Interviewer: The target is an HTH marR-type domain-containing protein: MTRLEIGVGSLKKAAAEFVKTAHALEKGATVRRREQLFFADMPTLLKTLTSERWRMVEHLKRNGPLSINALARQLGRNYKNVHGDVRRLMEIGLVERLEDGRIRVPYSSIIAELKMAA

The starting antibody Fv, numbered sequentially along each chain, is: VH: QVQLVQSGAEVKKPGASVKVSCKASGYTFTNHIMNWVRQAPGQGLEWMGWIFAGDGQTNYAQKVQGRVTMTADTSTSTAYMDLRSLRSDDTAVYYCARFYDWDSDPDDPDGNVWGQGTTVTVSS VL: DIVMTQTPLSLSVTPGQPASISCKSSQSLDDDGDFIYFYWYLQKPGQPPQLLIYEVSNRFSGVPDRFSGSGSGTDFTLKISRVEAEDVGIYYCMQDTDDSSTFGQGTKVEIK

Predicted starting complex, target first:
Amino acid sequence: MTRLEIGVGSLKKAAAEFVKTAHALEKGATVRRREQLFFADMPTLLKTLTSERWRMVEHLKRNGPLSINALARQLGRNYKNVHGDVRRLMEIGLVERLEDGRIRVPYSSIIAELKMAA
Amino acid sequence: QVQLVQSGAEVKKPGASVKVSCKASGYTFTNHIMNWVRQAPGQGLEWMGWIFAGDGQTNYAQKVQGRVTMTADTSTSTAYMDLRSLRSDDTAVYYCARFYDWDSDPDDPDGNVWGQGTTVTVSS
Amino acid sequence: DIVMTQTPLSLSVTPGQPASISCKSSQSLDDDGDFIYFYWYLQKPGQPPQLLIYEVSNRFSGVPDRFSGSGSGTDFTLKISRVEAEDVGIYYCMQDTDDSSTFGQGTKVEIK
């Protein structure tokens, strides 16, 4: 079971999570690895994870693995546009290609968290 | 080895139609877009449209919208471009082409392949 | 449709000298800031076009390293560091976005 955490953050936040994990390992705890996807700011996140791309991730998570052809047909979208969105989603690690050429979302759960400082 | 082999030259009168074929081999025909590009004598390249052979989706250039139909026969791995209501300015060499795609192997010369071209002459 | 405008339309080059071709798009190709679907082709006399550069700056299979591409937004450039006899032909830029593809008008390169 693999969990992805999506958020807006800095290298400081990423470094803090690394230190926390190392500390737990030093105490002999079994640490479950978490995959993380951080964007520099909210505009960058929203520009990358558009509503159409997010719908694609949700659909693929429910109905995958799928070929890109099948995904486009099930979404009712233009194949060329879906093909381009898959490229971006694979580059950032939200989607992976299997040996048979089908694609899937490789996470059992995805959690998005935005903390707004007071 | 990817190959695109097109049908032979055609001579047509204004108002007629032409159907150019493009037989693909060496790759999974239904997984790729096929583009059609034409070139009038002494002129530049003009994109006409594409077809995705997997489900028959098409997108046509505005200049030919309404006069062109692109189809694909998956049983023979052959794409077709049918251009109707021909005019003298439709005289051109017509190419089918598989453009480079991001999931192509960039070291494989077959990642970008053009047919040999089909000359269509429209004259009275 | 995105219009691609090449300059110059004709170029006469002494062998061994550099050449540079400009292509401008009518709107930015740097959509989302991640991938730019911009290409350079060479069409030699009597042949179909052949791909030189894919995605702005990457040489396609078999293309000599004297060819280089650069650019972003609306402005793109192909450079040939030393023009050779086999480089003669018509060079086209092309954009290949989600809706359509369009070519520039072409730049004829000759040896003088």

Designer: Every structure and change in binding described here is computed, not measured.

Interviewer: Is the light-chain Tyr37Phe variant a stronger binder than the starting design?

Designer: No, it is predicted to be far weaker. In CDR-L1, Tyr37 hydrogen-bonds to target Arg87, and phenylalanine lacks the hydroxyl for that. The loss may matter, but the variant has no reliable pose to confirm it.

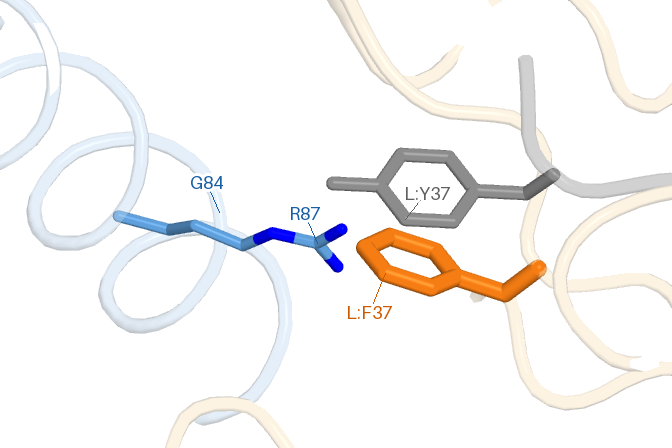
Light-chain Tyr37Phe, with the old side chain gray, the new one orange, and target Gly84 and Arg87 blue. Throughout, dashed lines are the polar contacts of just the one model drawn; some don't hold up in repeat predictions, and the text doesn't count them.

Interviewer: What is expected of light-chain Asp32Arg?

Designer: Binding is likely impaired. This CDR-L1 aspartate forms a salt bridge with target Arg53. Reversing its charge could bring repulsion, though the variant's placement is uncertain.

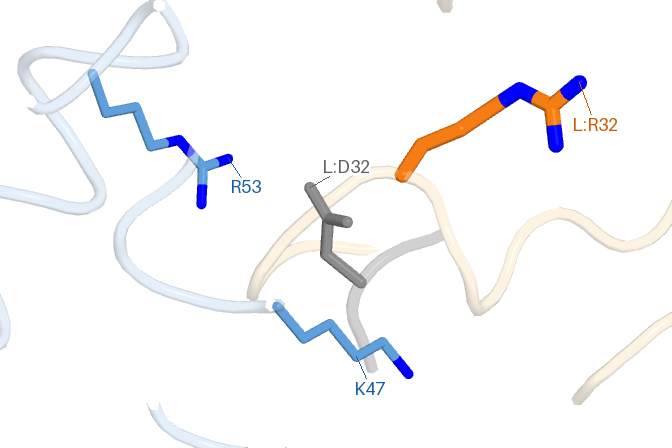
Light-chain Asp32Arg, overlaid on the earlier pose, with target Lys47 and Arg53.

Interviewer: Does heavy-chain Phe52Leu compromise binding?

Designer: No, it roughly matches the starting design in the prediction. Both side chains rest against target Asn69 and Tyr79 from CDR-H2, so the ring seems dispensable. Light-chain Asp99 gains a hydrogen bond to target Asn78 without evident benefit, and the starting design stays.

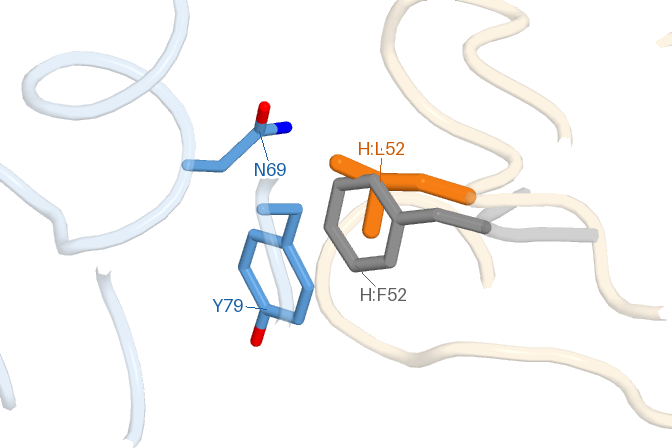
Heavy-chain Phe52Leu with target Asn69 and Tyr79.

Interviewer: Does heavy-chain Trp50Tyr with light-chain Tyr37Trp give the target a stronger partner?

Designer: No, a far weaker one is predicted. Originally, Trp50 in CDR-H2 lies against target Asn78 and Lys80, while light-chain Tyr37 bonds to target Arg87. Resizing both aromatics may spoil the fit, but no dependable pose emerges and neither can be blamed alone.

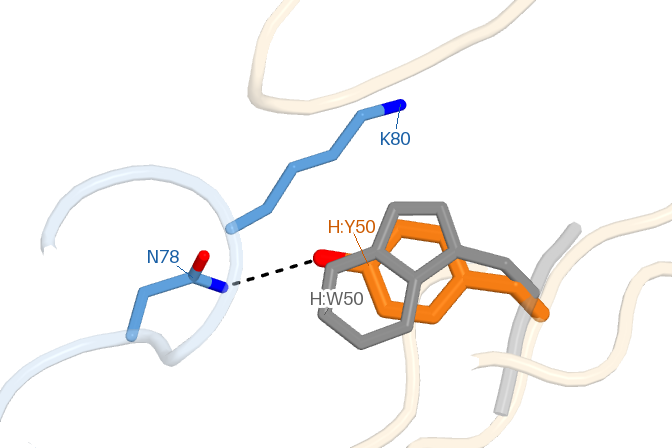
Heavy-chain Trp50Tyr with target Asn78 and Lys80.

Interviewer: Does heavy-chain Phe52Met favor binding or disfavor it?

Designer: It favors predicted binding, making this the best design so far. Methionine keeps the contacts with target Asn69 and Tyr79, while heavy-chain Asp101 loses its hydrogen bond to target His83. A flexible, unbranched side chain may fit better than phenylalanine or leucine, but the contacts don't explain the gain.

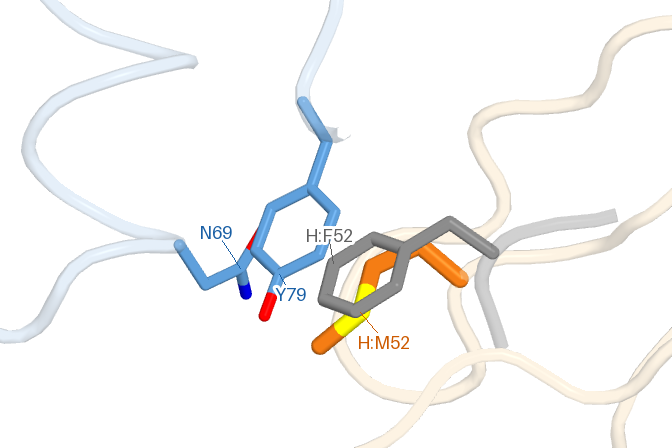
Heavy-chain Phe52Met with target Asn69 and Tyr79.

Interviewer: Does adding light-chain Thr97Gly make a stronger binder?

Designer: No, the modelled binding is equivalent, so it isn't kept. Neither residue at this CDR-L3 position touches the target consistently here. In CDR-H3, Trp102 gains contact with target Ile68 while Asp103 loses its salt bridge to target Arg97, perhaps an even trade.

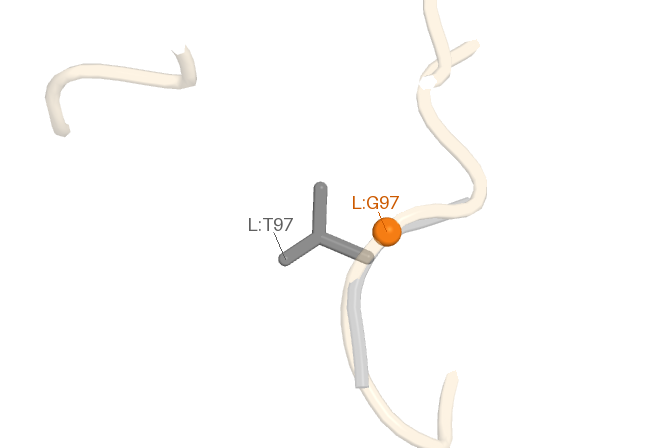
Light-chain Thr97Gly, with no target residue close enough to draw.

Interviewer: What is the expected outcome of light-chain Thr97Gly/Asp98Val?

Designer: Binding is likely improved, and both substitutions carry forward. Asp98 only grazes target Lys80 and Asn81, whereas valine settles against Asn81. The backbones of light-chain Gly97 and Gly33 now hydrogen-bond to target Lys80 and Arg88, respectively, and the same CDR-H3 trade recurs. Since glycine alone changes little, valine appears to make the difference, at least beside glycine.

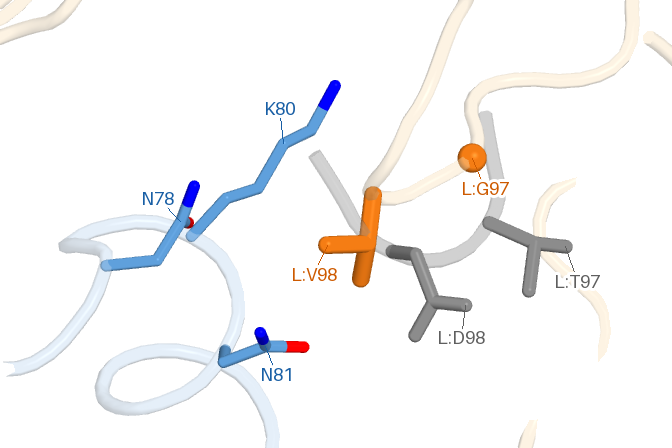
Light-chain Thr97Gly/Asp98Val with target Asn78, Lys80 and Asn81.

Interviewer: Does heavy-chain Ile33Val with light-chain Gly33His compromise binding?

Designer: Yes, predicted binding falls below the best design so far. In CDR-H1, the shorter valine still reaches target Tyr79 but loses Lys80. Histidine replaces glycine's backbone bond to target Arg88 with hydrogen bonds to Arg53 and Arg88, and leans on the latter. The lost packing may outweigh these additions, though the effects aren't separated.

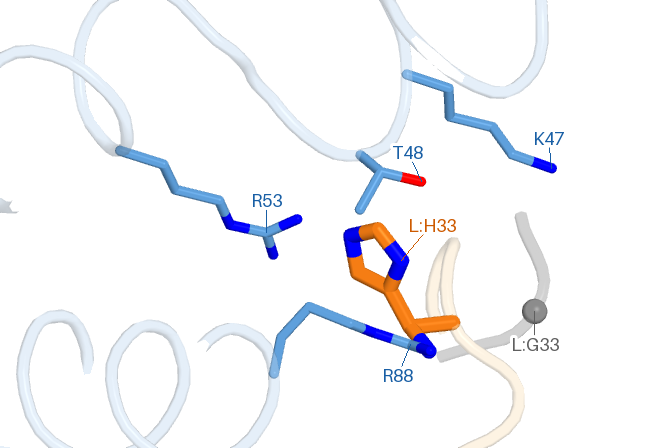
Light-chain Gly33His with target Lys47, Thr48, Arg53 and Arg88.

Interviewer: Is binding favored or disfavored by heavy-chain Asp55Leu with light-chain Tyr37Phe?

Designer: Strongly disfavored, in the prediction. In CDR-H2, leucine packs against target Asn69, Arg73 and Tyr79, where aspartate only skims the first two. But phenylalanine gives up the hydrogen bond to target Arg87, and light-chain Gly33 loses its bond to target Arg88. Tyr37Phe is very damaging alone, so it is the likelier cause.

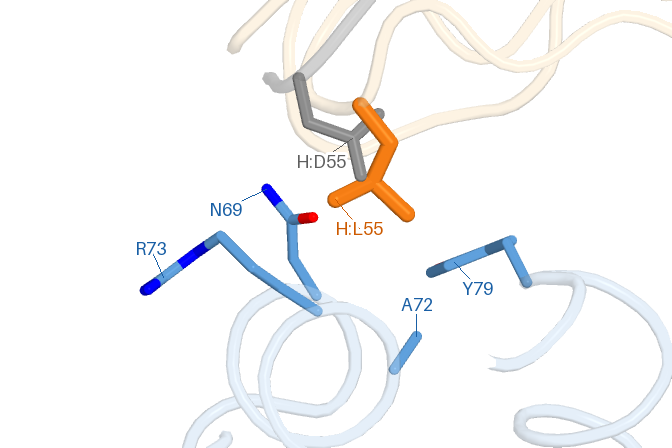
Heavy-chain Asp55Leu with target Asn69, Ala72, Arg73 and Tyr79.

Interviewer: Would light-chain Gly33Thr/Tyr37Asn/Ser101Tyr give the target a stronger partner?

Designer: No, a much weaker one is expected. Beforehand, Gly33 bonds to target Arg88, Tyr37 bonds to target Arg87, and Ser101 in CDR-L3 brushes target Lys80. Asparagine may be too short, or the larger residues may crowd the interface, but without a trustworthy pose the cause stays open.

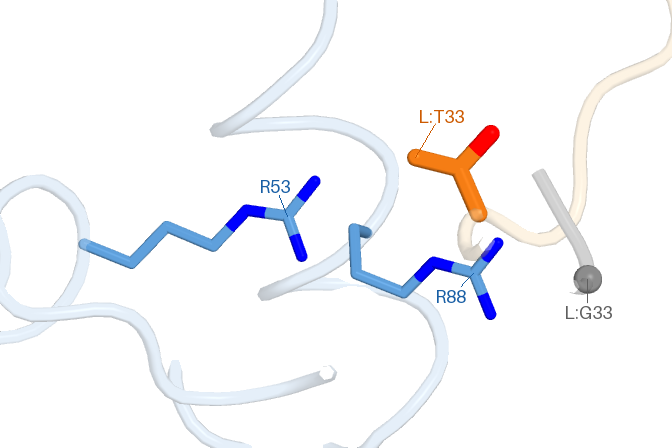
Light-chain Gly33Thr, overlaid on the earlier pose, with target Arg53 and Arg88.

Interviewer: Is the variant with heavy-chain Asp55Asn and light-chain Phe35Tyr a stronger binder?

Designer: No, it is computed to be equivalent and isn't kept. In CDR-L1, tyrosine preserves the ring's packing against target Arg87, Arg88 and Glu91 and adds a hydrogen bond to Glu91. Asparagine turns a glancing contact into a bond to the backbone of target Asn69, and the heavy-chain Thr30 backbone also bonds to that residue. These bonds may merely repay the cost of displacing water.

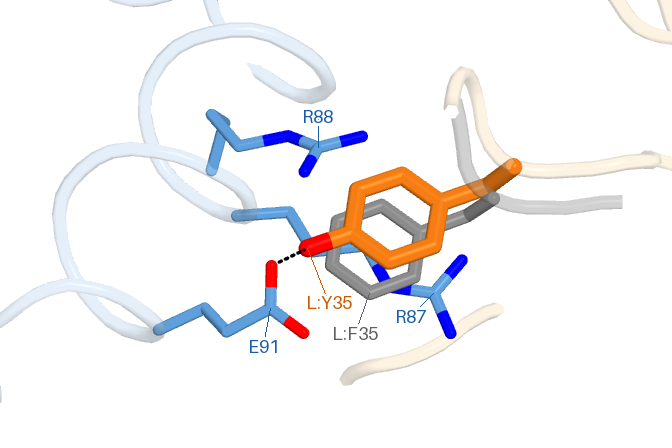
Light-chain Phe35Tyr with target Arg87, Arg88 and Glu91.

Interviewer: How is light-chain Phe35Val/Gly97Ile expected to fare?

Designer: Binding is likely impaired, and severely. Valine removes the ring covering target Arg87, Arg88 and Glu91, while isoleucine adds bulk where glycine's backbone bonds to target Lys80. Either could hurt, and the variant cannot be placed with confidence.

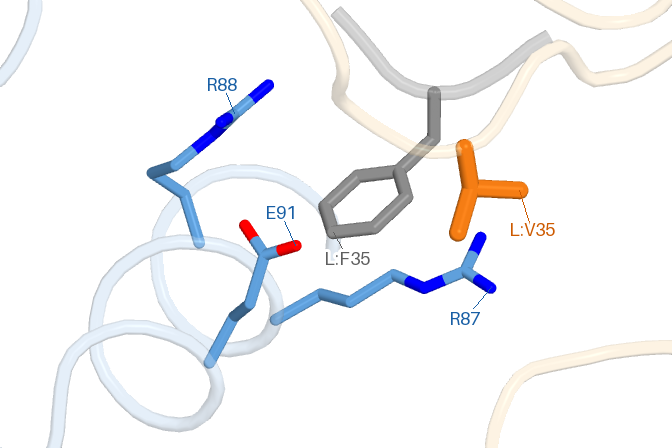
Light-chain Phe35Val, overlaid on the earlier pose, with target Arg87, Arg88 and Glu91.

Interviewer: Does light-chain Asp30Glu/Gly33Asp/Phe35Tyr compromise binding?

Designer: No, it is a predicted improvement and becomes the best design so far. Asp33 replaces glycine's backbone bond with salt bridges to target Arg53 and Arg88, also resting against Arg88. Tyr35 again adds a bond to target Glu91, while position 30 has no lasting contact before or after. Light-chain Asp34 loses its bridge to target Arg88, and heavy-chain Trp50 its contact with target Asn78. An acid between two arginines plausibly helps, but this step doesn't isolate it.

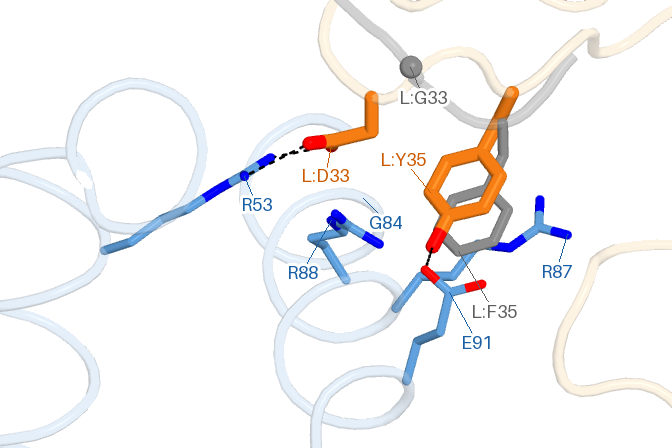
Light-chain Gly33Asp/Phe35Tyr with target Arg53, Gly84, Arg87, Arg88 and Glu91.

Interviewer: Does the target get a stronger partner from heavy-chain Thr30Trp/Ile33Val with light-chain Tyr35Trp?

Designer: No, a weaker one, as modelled. In CDR-H1, Trp30 meets target Ser67, whereas threonine hardly reaches target Asn69. Val33 again loses target Lys80, and Trp35 keeps the ring's packing but drops the bond to target Glu91. Both steps containing Ile33Val fare worse, which casts suspicion on it without proving the case.

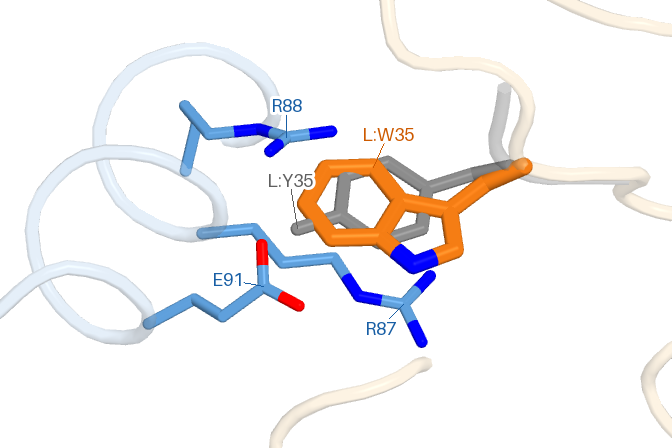
Light-chain Tyr35Trp with target Arg87, Arg88 and Glu91.

Interviewer: Does light-chain Asp32Met/Tyr37Arg favor binding or disfavor it?

Designer: Neither, the prediction suggests, so it isn't kept. Asp32 by now only brushes target Lys47, and methionine lies against target Arg53. Arg37 loses tyrosine's hydrogen bond and puts positive charge near target Lys80 and Arg87. Methionine or the nearby acidic residues might compensate, but the contacts don't explain why this is tolerated.

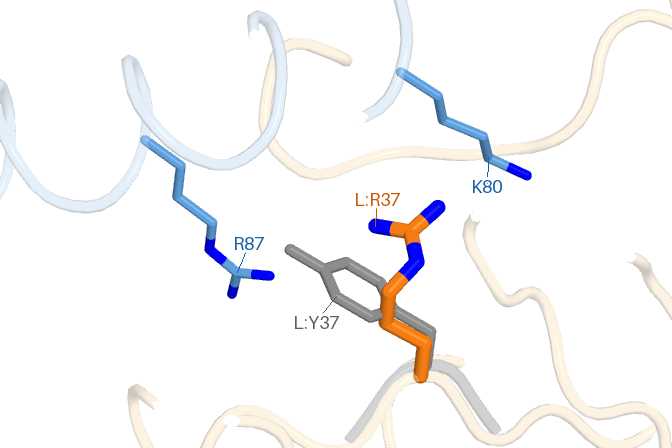
Light-chain Tyr37Arg with target Lys80 and Arg87.

Interviewer: Which design is best overall?

Designer: The one with heavy-chain Phe52Met and light-chain Asp30Glu/Gly33Asp/Phe35Tyr/Thr97Gly/Asp98Val, predicted to bind far better than the start: VH: QVQLVQSGAEVKKPGASVKVSCKASGYTFTNHIMNWVRQAPGQGLEWMGWIMAGDGQTNYAQKVQGRVTMTADTSTSTAYMDLRSLRSDDTAVYYCARFYDWDSDPDDPDGNVWGQGTTVTVSS VL: DIVMTQTPLSLSVTPGQPASISCKSSQSLEDDDDYIYFYWYLQKPGQPPQLLIYEVSNRFSGVPDRFSGSGSGTDFTLKISRVEAEDVGIYYCMQDGVDSSTFGQGTKVEIK

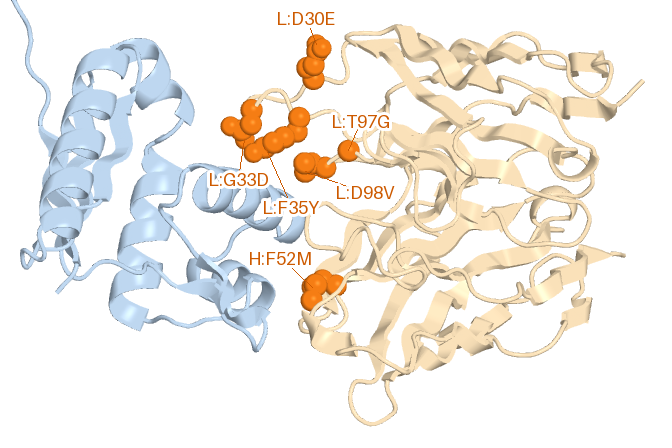
The final complex, with the target pale blue, the binder pale orange and the substituted side chains as orange spheres.

Interviewer: What does this target want from a binder?

Designer: The predictions favor acids facing its basic helical surface. In the confidently modelled final interface, light-chain Asp33 pairs with target Arg53 and Arg88, light-chain Glu55 with target Arg87, and light-chain Asp96 with target Lys80. The favored light chain also has an aromatic ring at 35, tyrosine at 37, and glycine at 97 beside valine at 98.

On the heavy chain, they favor hydrophobic packing around target Tyr79 and Lys80 from Ile33, Trp50 and Met52. Heavy-chain Trp102 covers target His83, Val86, Arg87 and Met90, and heavy-chain Asp103 engages target His83 and Arg97, though no substitution tests either.

They argue against phenylalanine at light-chain 37 and arginine at light-chain 32 and, less certainly, against shrinking heavy-chain Ile33 or removing the ring at light-chain 35. Extra hydrogen bonds alone don't assure better predicted binding.